Designing a minibinder against a DUF3077 domain-containing protein

The only tryptophan in the target sequence, from a DUF3077 domain-containing protein, lies in a mostly helical site rich in alanine and leucine. A 77-residue minibinder meets this site with its second and third helices. All structures and binding outcomes here are computed, and none has been measured.

Target: MQMDYATSASHLFDPDLPTASAVLVSLSCVATRYAVNPSEDLALLGCSLAQTLMAPEYAESGLIQTAAKQLLQDWQALLQAHQAMAMQQAITDGLPQSTTLQ

Starting binder: SDELDELLEILEKLAPDNPKLRIIVRIMKPLVEIVRAMIEEKKKEEDDGDGIEELKEILEIFKIHLQRLKSFLKSQN

Backbone model:
């Protein structure tokens, strides 16, 4: 069992109650990494972090909540573009291949 | 002065045909607005200079990330 009690007010492995600072820094890091190497996984993480930021514990005012919703919508658009591109690629390749975990 | 806003403007001008860079500028603008709004909320609470300094340090981290991205993109020529 690995316990990191030095950051005890924050559960960075558990999205239930990360600190606002950790969420904000992670969003900047994810955005920068996405710019270098766009991927569906990074877009999904961006969506998750932006949705966490919308919780009332972080978004105390309507201004913050409106900005967090815009952030989430932007990440959702990126995620949807990756998902649409993956679907189009599978159709173009004539792909009967399901990923059977064999 | 707002060095973050200048950085975002520079990044936008550097890559008119670079969709990755446009996406990042679009994403980072609301994020900067969120942190600025949190700073304004803490000023209204009258009671937490340390919380305000923490949020200002987050803006400095954003600047560092954007500066690194700018350097990376220029090095890709």
């Amino acid at each position: 069992m690995q316990m990191d009690y030095a950051t005890s007010a924050s559960h960075l492995f558990d999205p239930d109650l990360p600190t606002a600072s950790a969420v904000l820094v992670s969003l900047s890091c994810v955005a920068t990494r996405y710019a270098v190497n766009p991927s569906e996984d990074l877009a999904l993480l961006g969506c998750s972090l932006a949705q966490t930021l919308m919780a009332p514990e972080y978004a105390e005012s309507g201004l913050i909540q409106t900005a967090a919703k815009q952030l989430l919508q932007d990440w959702q658009a990126l995620l949807q573009a990756h998902q649409a591109m993956a679907m189009q690629q599978a159709i173009t390749d004539g792909l009967p291949q399901s990923t059977t975990l064999q | 002065s707002d060095e973050l806003d200048e950085l975002l403007e520079i990044l936008e001008k550097l890559a008119p045909d670079n969709p990755k860079l446009r996406i990042i500028v679009r994403i980072m603008k609301p994020l900067v607005e969120i942190v600025r709004a949190m700073i304004e909320e803490k000023k209204k609470e009258e009671d937490d200079g340390d919380g305000i300094e923490e949020l200002k340090e987050i803006l400095e981290i954003f600047k560092i990330h954007l500066q690194r991205l700018k350097s990376f993109l220029k090095s890709q020529n």

Binder Ile27 initially rests against that tryptophan, target Trp75. Below, target residues are always marked as such, and all others are the binder's. Each step is made on the best design so far and compared with it, and only improvements carry forward.

1. Claim: R26Y+M38L and the starting design bind the target about equally. True or false? Result: False; the variant is predicted to bind far worse. On helix 2, Tyr26 gives up arginine's salt bridge to target Asp74, while Leu38 keeps methionine's contact with target Ile64 but misses target Leu24. Lost charge pairing, shorter reach or both could be responsible.

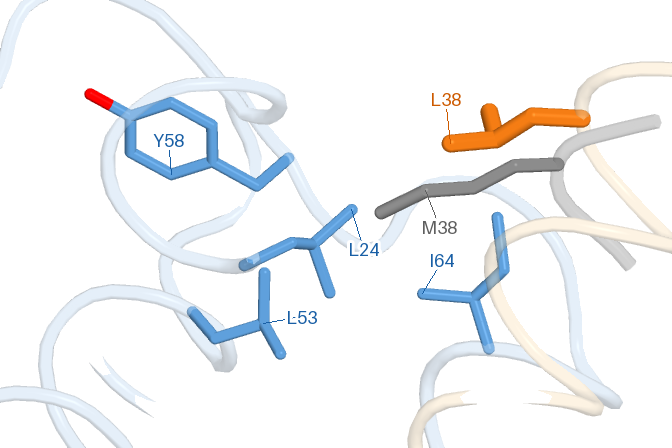
M38L near target Leu24, Tyr58 and Ile64, with the old side chain gray, the new one orange and target residues blue. In every panel, a dashed line is a polar contact in that particular model; the text goes by what most predictions agree on, which may be fewer bonds.

2. E45R+I58Y: keep or toss? Result: Toss; predicted binding worsens greatly. Arg45 on helix 2 adds a salt bridge to target Glu60. On helix 3, Tyr58 leaves target Ser21 for target Ser28 and hydrogen-bonds to the backbone of target Leu24. Nearby Ile61 and Phe62 lose contacts, suggesting that the bulky ring disturbs the packing.

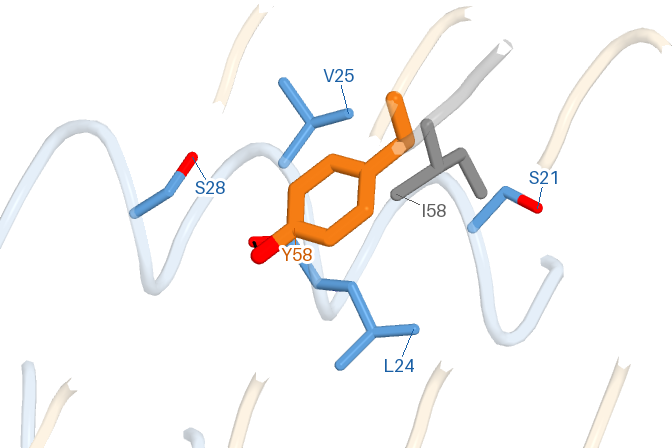
I58Y with target Ser21, Leu24, Val25 and Ser28.

3. The budget covers only variants that improve binding. Does M38K+H65D qualify? Result: It qualifies; predicted binding goes up, and both changes stay. Like methionine, Lys38 lies against target Leu24, but its amine also pairs with target Glu60 and hydrogen-bonds to the backbone of target Tyr58. On helix 3, Asp65 preserves histidine's hydrogen bond to target Ser28 and now touches target Thr32. Either change may contribute.

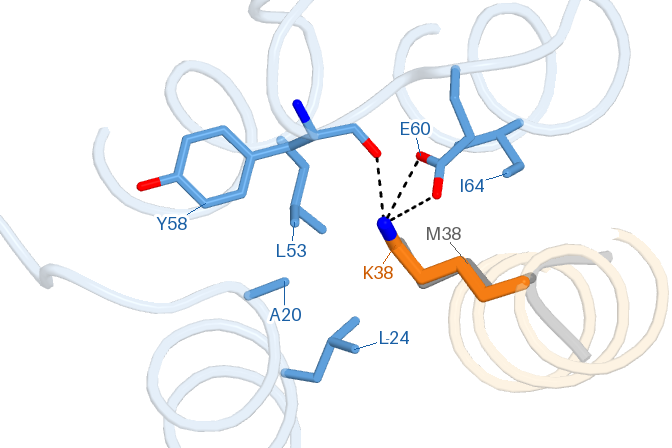
M38K with target Leu24, Tyr58, Glu60 and Ile64.

4. What does I24Q+R26N do to affinity for the target? Result: Reduces it, in the prediction. The binder adopts a different pose. Ile24 on helix 2 sat against target Ala31 and Ala35, whereas polar Gln24 only grazes that area. Asn26 meets target Gln70 and Leu71 but lacks the charge to pair with target Asp74.

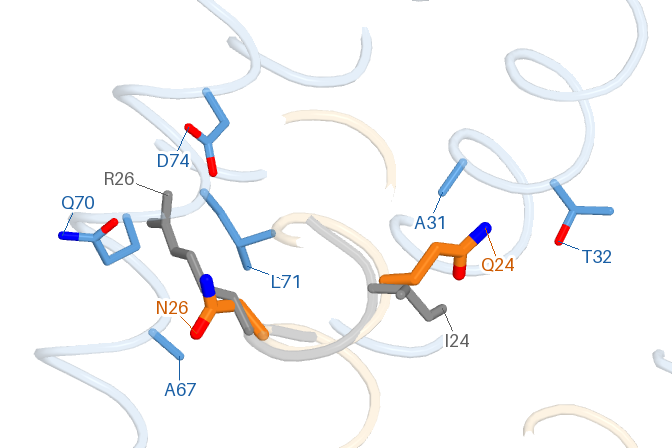
I24Q+R26N near target Ala31, Gln70 and Asp74, with the old binder overlaid on the new pose.

5. Would R26Q+L31A+I34K tighten or loosen the grip on the target? Result: Loosen it greatly, as modelled. The variant cannot be placed reliably, so its contacts are unknown. It removes Arg26's charge, shortens Leu31 where it met target Leu27 and Ser28, and puts a charge where Ile34 met nonpolar target Ile64, Ala67 and Ala68. Any of these could hurt.

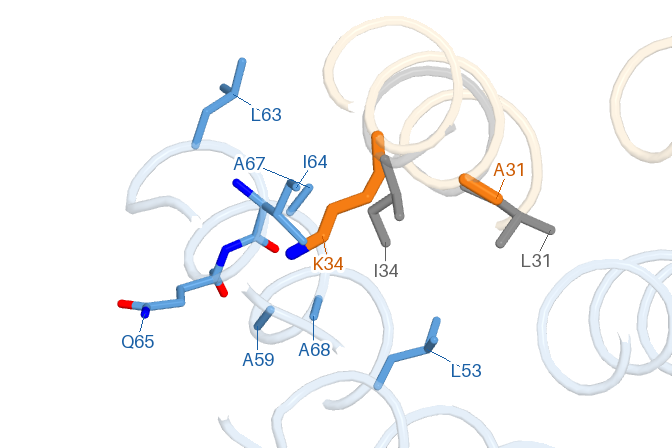
I34K and L31A overlaid on the earlier pose, near target Ile64, Ala67 and Ala68.

6. Claim: K20R+I24V+F62I binds about as well as the best design so far. True or false? Result: False; it is predicted to bind worse. Arg20 on helix 2 gains contact with target Pro38, and Val24 retains target Ala31 and Ala35. On helix 3, Ile62 only brushes target Ser28, where phenylalanine covered it and target Leu24. This step alone cannot assign the blame.

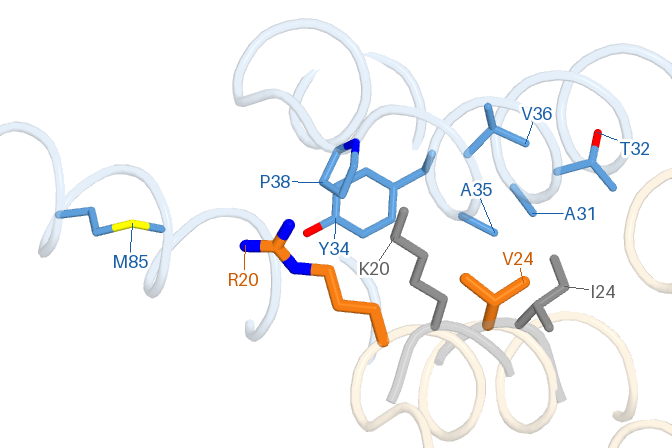
I24V and K20R with target Ala31, Ala35 and Pro38.

7. F62I+L69I: keep or toss? Result: Keep both; predicted binding improves. Ile69 on helix 3 holds leucine's contact with target Ala35 and adds target Thr32, so its branching may suit this surface better. Ile62 again loses most of phenylalanine's contact, suggesting that the ring is dispensable.

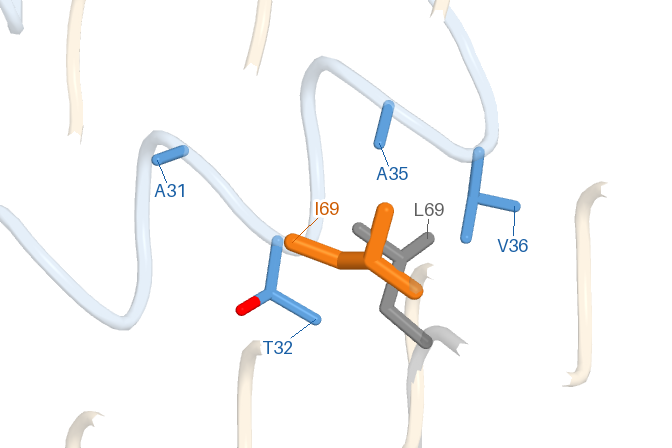
L69I with target Thr32 and Ala35.

8. Only better binders earn a place. Does I58V+I62L qualify? Result: It doesn't; predicted binding is essentially flat. Val58 keeps target Ser21 and Val25 but loses target Leu24, while Leu62 makes fuller contact with target Ser28. These modest aliphatic swaps may be tolerated or may offset each other.

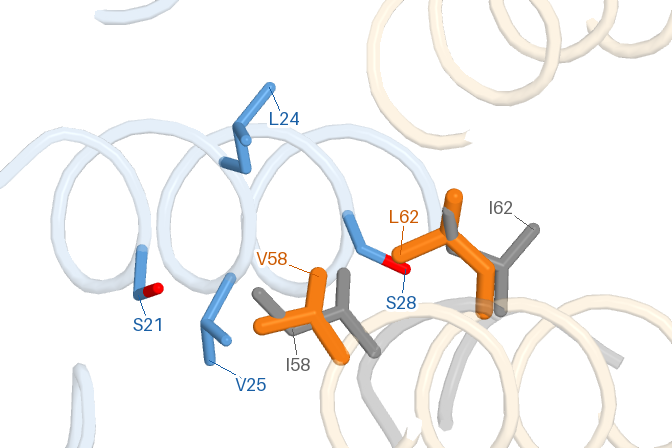
I58V+I62L with target Ser21, Leu24, Val25 and Ser28.

9. What does K20R+E40K do to affinity? Result: Raises it, by computation, and both changes carry forward. Lys20 had no stable partner, but Arg20 lies along target Ala35 and Pro38 and hydrogen-bonds to the alanine's backbone. Position 40 stays off the target, making arginine the likelier contributor. With K20R and F62I both now accepted, I24V becomes the main suspect in step 6.

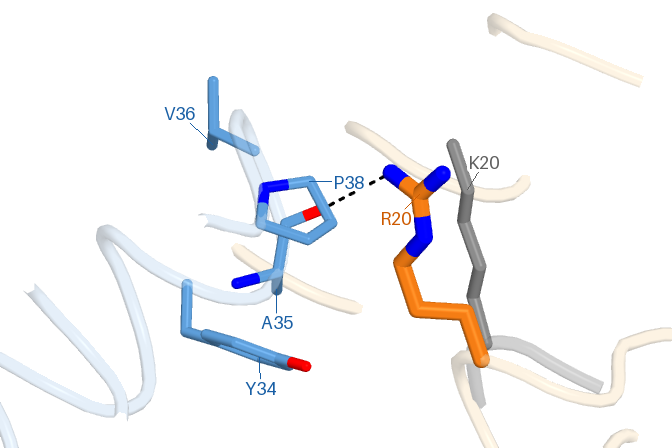
K20R with target Ala35 and Pro38.

10. Would R22K+S71A tighten or loosen the grip? Result: Neither, likely; modelled binding is about the same. Position 22 on helix 2 and position 71 on helix 3 make no lasting contact with the target before or after, which fits the outcome.

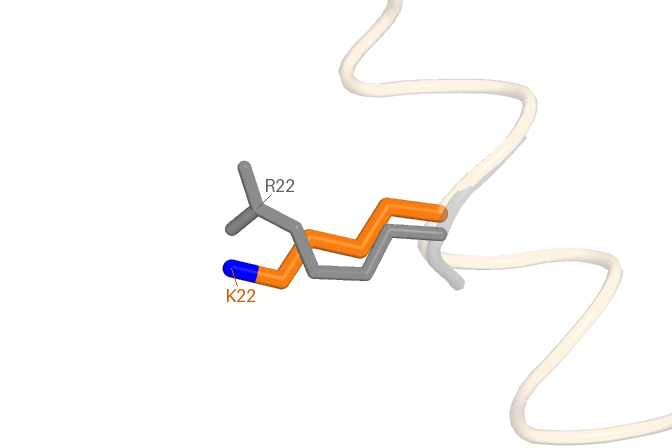
R22K, with no target residue near enough to draw.

11. Claim: K29R+G51L+F72H and the best design so far bind about equally. True or false? Result: False; predicted binding is far worse. On helix 3, the more polar His72 loses phenylalanine's contact with target Val36, and Leu51 skims target Asp14. Position 29 remains off the interface. The pose shifts, costing Ala37, Lys38 and Glu41 some packing, so the damage may extend beyond position 72.

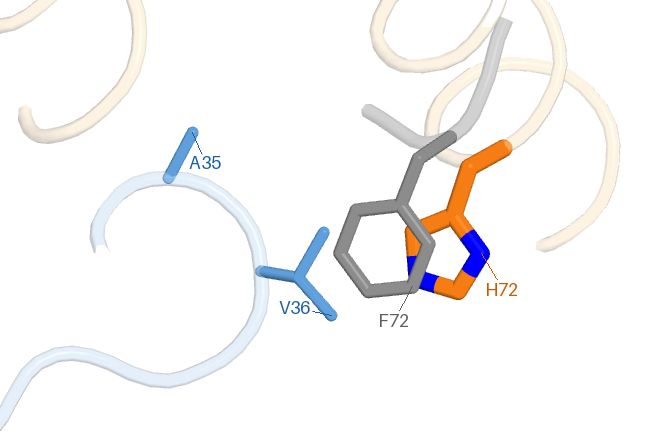
F72H with target Ala35 and Val36.

12. D17N+L73Y: keep or toss? Result: Either; predicted binding hardly moves, so the design stays as it is. Loop position 17 remains out of contact. Leu73 only grazed target Ala35, while Tyr73 hydrogen-bonds to its backbone. An exposed hydrogen bond may gain little over bonding to water.

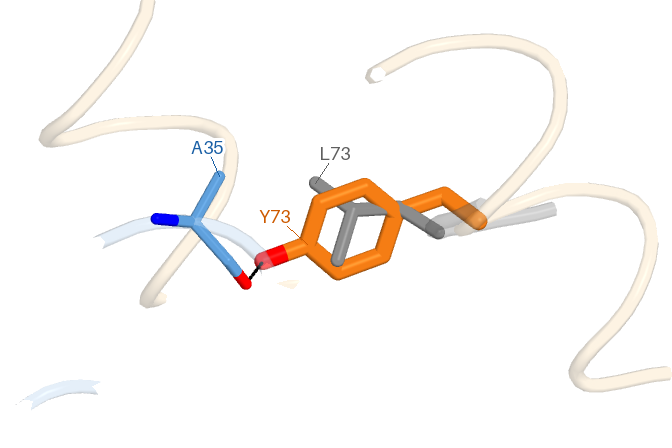
L73Y with target Ala35.

13. Does K38A+E41G qualify for a budget reserved for improved binders? Result: It doesn't; predicted binding drops sharply. Ala38 loses lysine's salt bridge, backbone hydrogen bond and nearly all its packing. Gly41 loses glutamate's contacts with target Glu60 and Ser61, and may also destabilize helix 2. Together they strip away contacts with the target's loop.

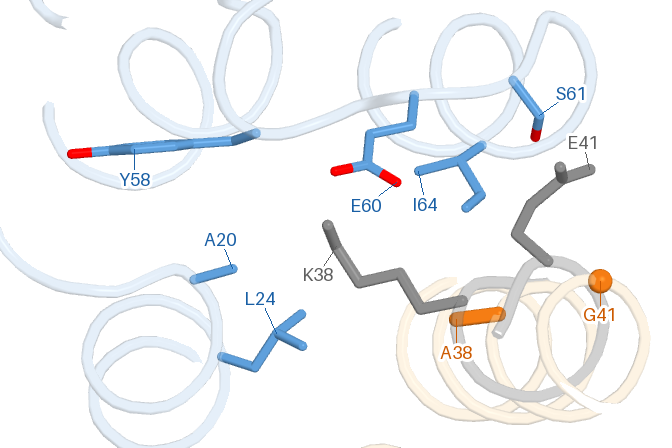
K38A+E41G with target Tyr58, Glu60, Ser61 and Ile64.

14. What does R20V+R26F do to affinity? Result: Greatly reduces it, in the prediction. No dependable pose emerges, so the new contacts are unknown. Neither hydrophobic side chain could reproduce Arg20's hydrogen bond to target Ala35 or Arg26's salt bridge to target Asp74.

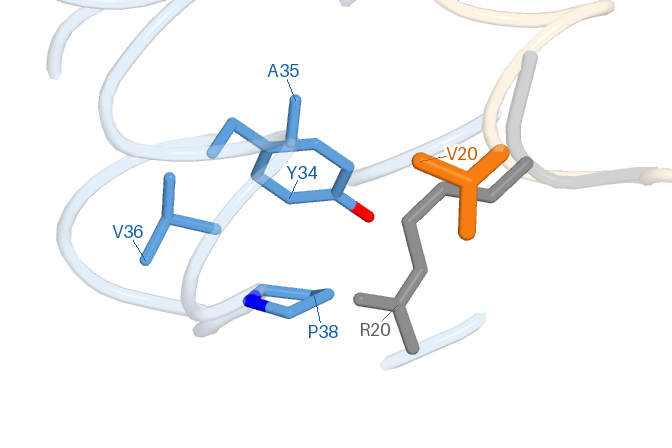
R20V overlaid on the earlier pose, near target Ala35 and Pro38.

15. Would R20L+F72Y tighten or loosen the grip? Result: Loosen it greatly, as modelled. In a different pose, Leu20 touches target Ala31, Tyr34 and Ala35 without arginine's hydrogen bond, and Tyr72 loses target Val36. Both more polar rings tried at position 72 lose that contact, though neither is tested alone.

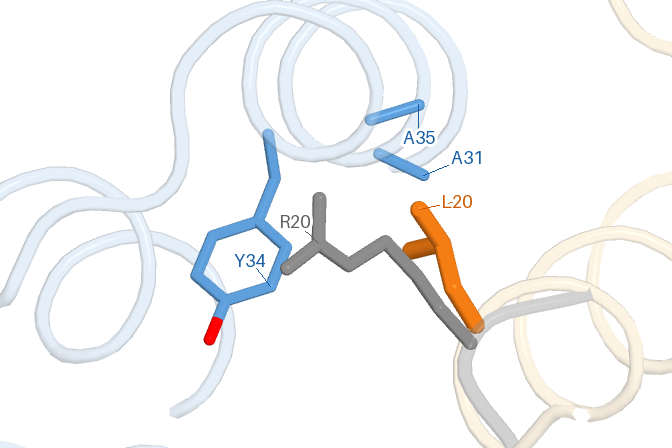
R20L near target Ala31, Tyr34 and Ala35, with the old binder overlaid on the new pose.

16. Claim: R20M+I23L binds about as well as the best design so far. True or false? Result: False; it is expected to bind far worse. Its placement is too uncertain for contacts to explain why. Methionine is long but lacks arginine's hydrogen-bond donors, and Leu23 reshapes a helix 2 side chain that rested on target Leu78.

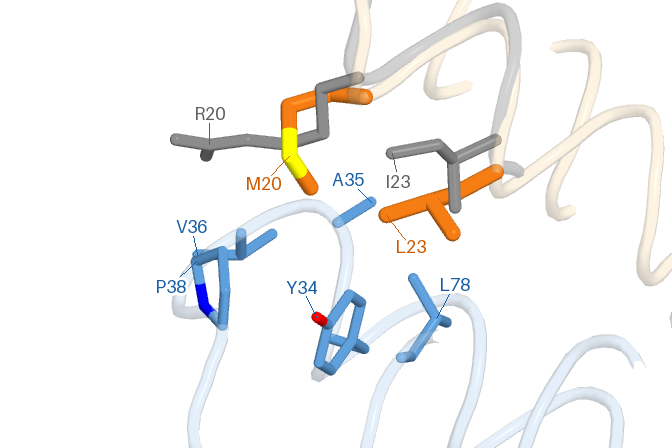
R20M+I23L overlaid on the earlier pose, near target Ala35, Pro38 and Leu78.

17. R20T+I69L: keep or toss? Result: Toss; predicted binding is much worse. Short Thr20 touches target Tyr34 but gives up arginine's hold on target Ala35 and Pro38, while Leu69 loses target Thr32. Farther away, Glu41 now sits close to the like charge of target Glu60, which may add repulsion.

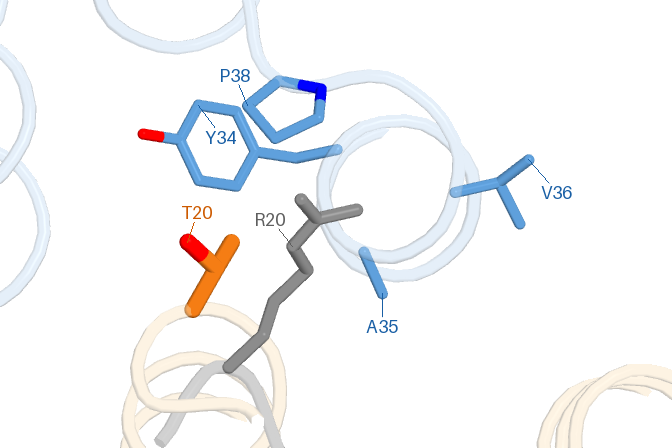
R20T with target Tyr34, Ala35 and Pro38.

18. If only improved binding justifies the expense, does P30S+I58V+R68I qualify? Result: It qualifies; predicted binding rises, and all three changes stay. On helix 3, Ile68 meets target Thr32 where arginine had no partner, and Val58 again lets go of target Leu24. Ser30 keeps target Leu71, loses target Gln70 and may relieve proline's strain on helix 2. Arg20 trades its hydrogen bond for packing against target Tyr34 and Leu78, so that bond appears dispensable. No single change can be credited.

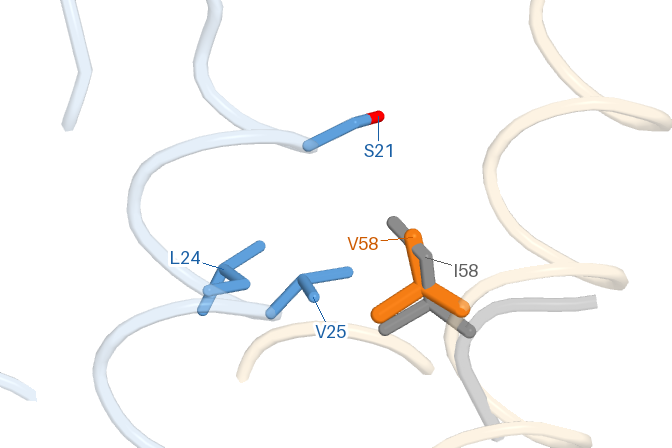
I58V with target Ser21, Leu24 and Val25.

19. What does R20Y+K38G do to affinity? Result: Reduces it, by computation. Tyr20 keeps target Tyr34 and Leu78 and adds target Ala81. Gly38 forfeits lysine's links to target Tyr58 and Glu60 and most of its packing, making it the more plausible cause.

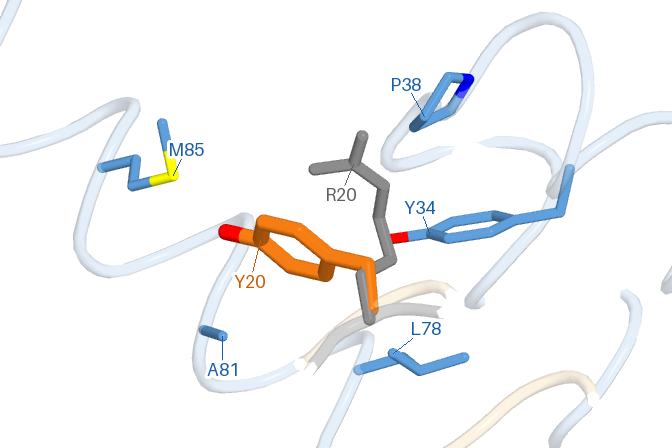
R20Y with target Tyr34, Leu78 and Ala81.

The best design overall comes from step 18 and carries K20R+P30S+M38K+E40K+I58V+F62I+H65D+R68I+L69I. It is predicted to bind far better than the start, with a confidently modelled interface.

Final binder: SDELDELLEILEKLAPDNPRLRIIVRIMKSLVEIVRAKIKEKKKEEDDGDGIEELKEVLEIIKIDLQIIKSFLKSQN

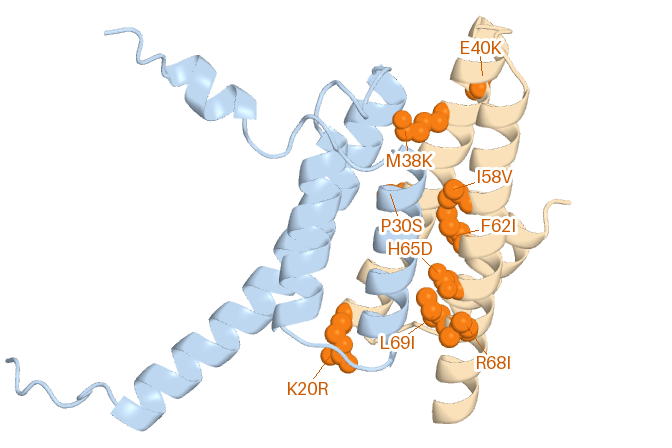
The final complex, with the target pale blue, the binder pale orange and side chains that differ from the start as orange spheres.

The predictions favor a hydrophobic stripe along binder helix 2. Ile23, Ile24 and Ile27 cover the region around target Trp75 and Leu78, while Leu31, Ile34 and Val35 continue toward target Leu24 and Ala68. Long, positive side chains flank the stripe: Arg20 against target Tyr34 and Leu78, Arg26 paired with target Asp74, and Lys38 reaching target Glu60 and the backbone of target Tyr58. Every variant replacing one of these three fares worse, though always with other changes present.

On helix 3, the predictions favor compact aliphatic residues at 58 and 61 by target Val25, isoleucines at 68 and 69 by target Thr32, and phenylalanine at 72 against target Val36. Glu54 and Asp65 supply hydrogen bonds to target Ser21 and Ser28. With the same caution about combined changes, the predictions disfavor a bulky ring at 58, a smaller or polar residue at 24, a more polar ring at 72, and trimming or charging the hydrophobic stripe.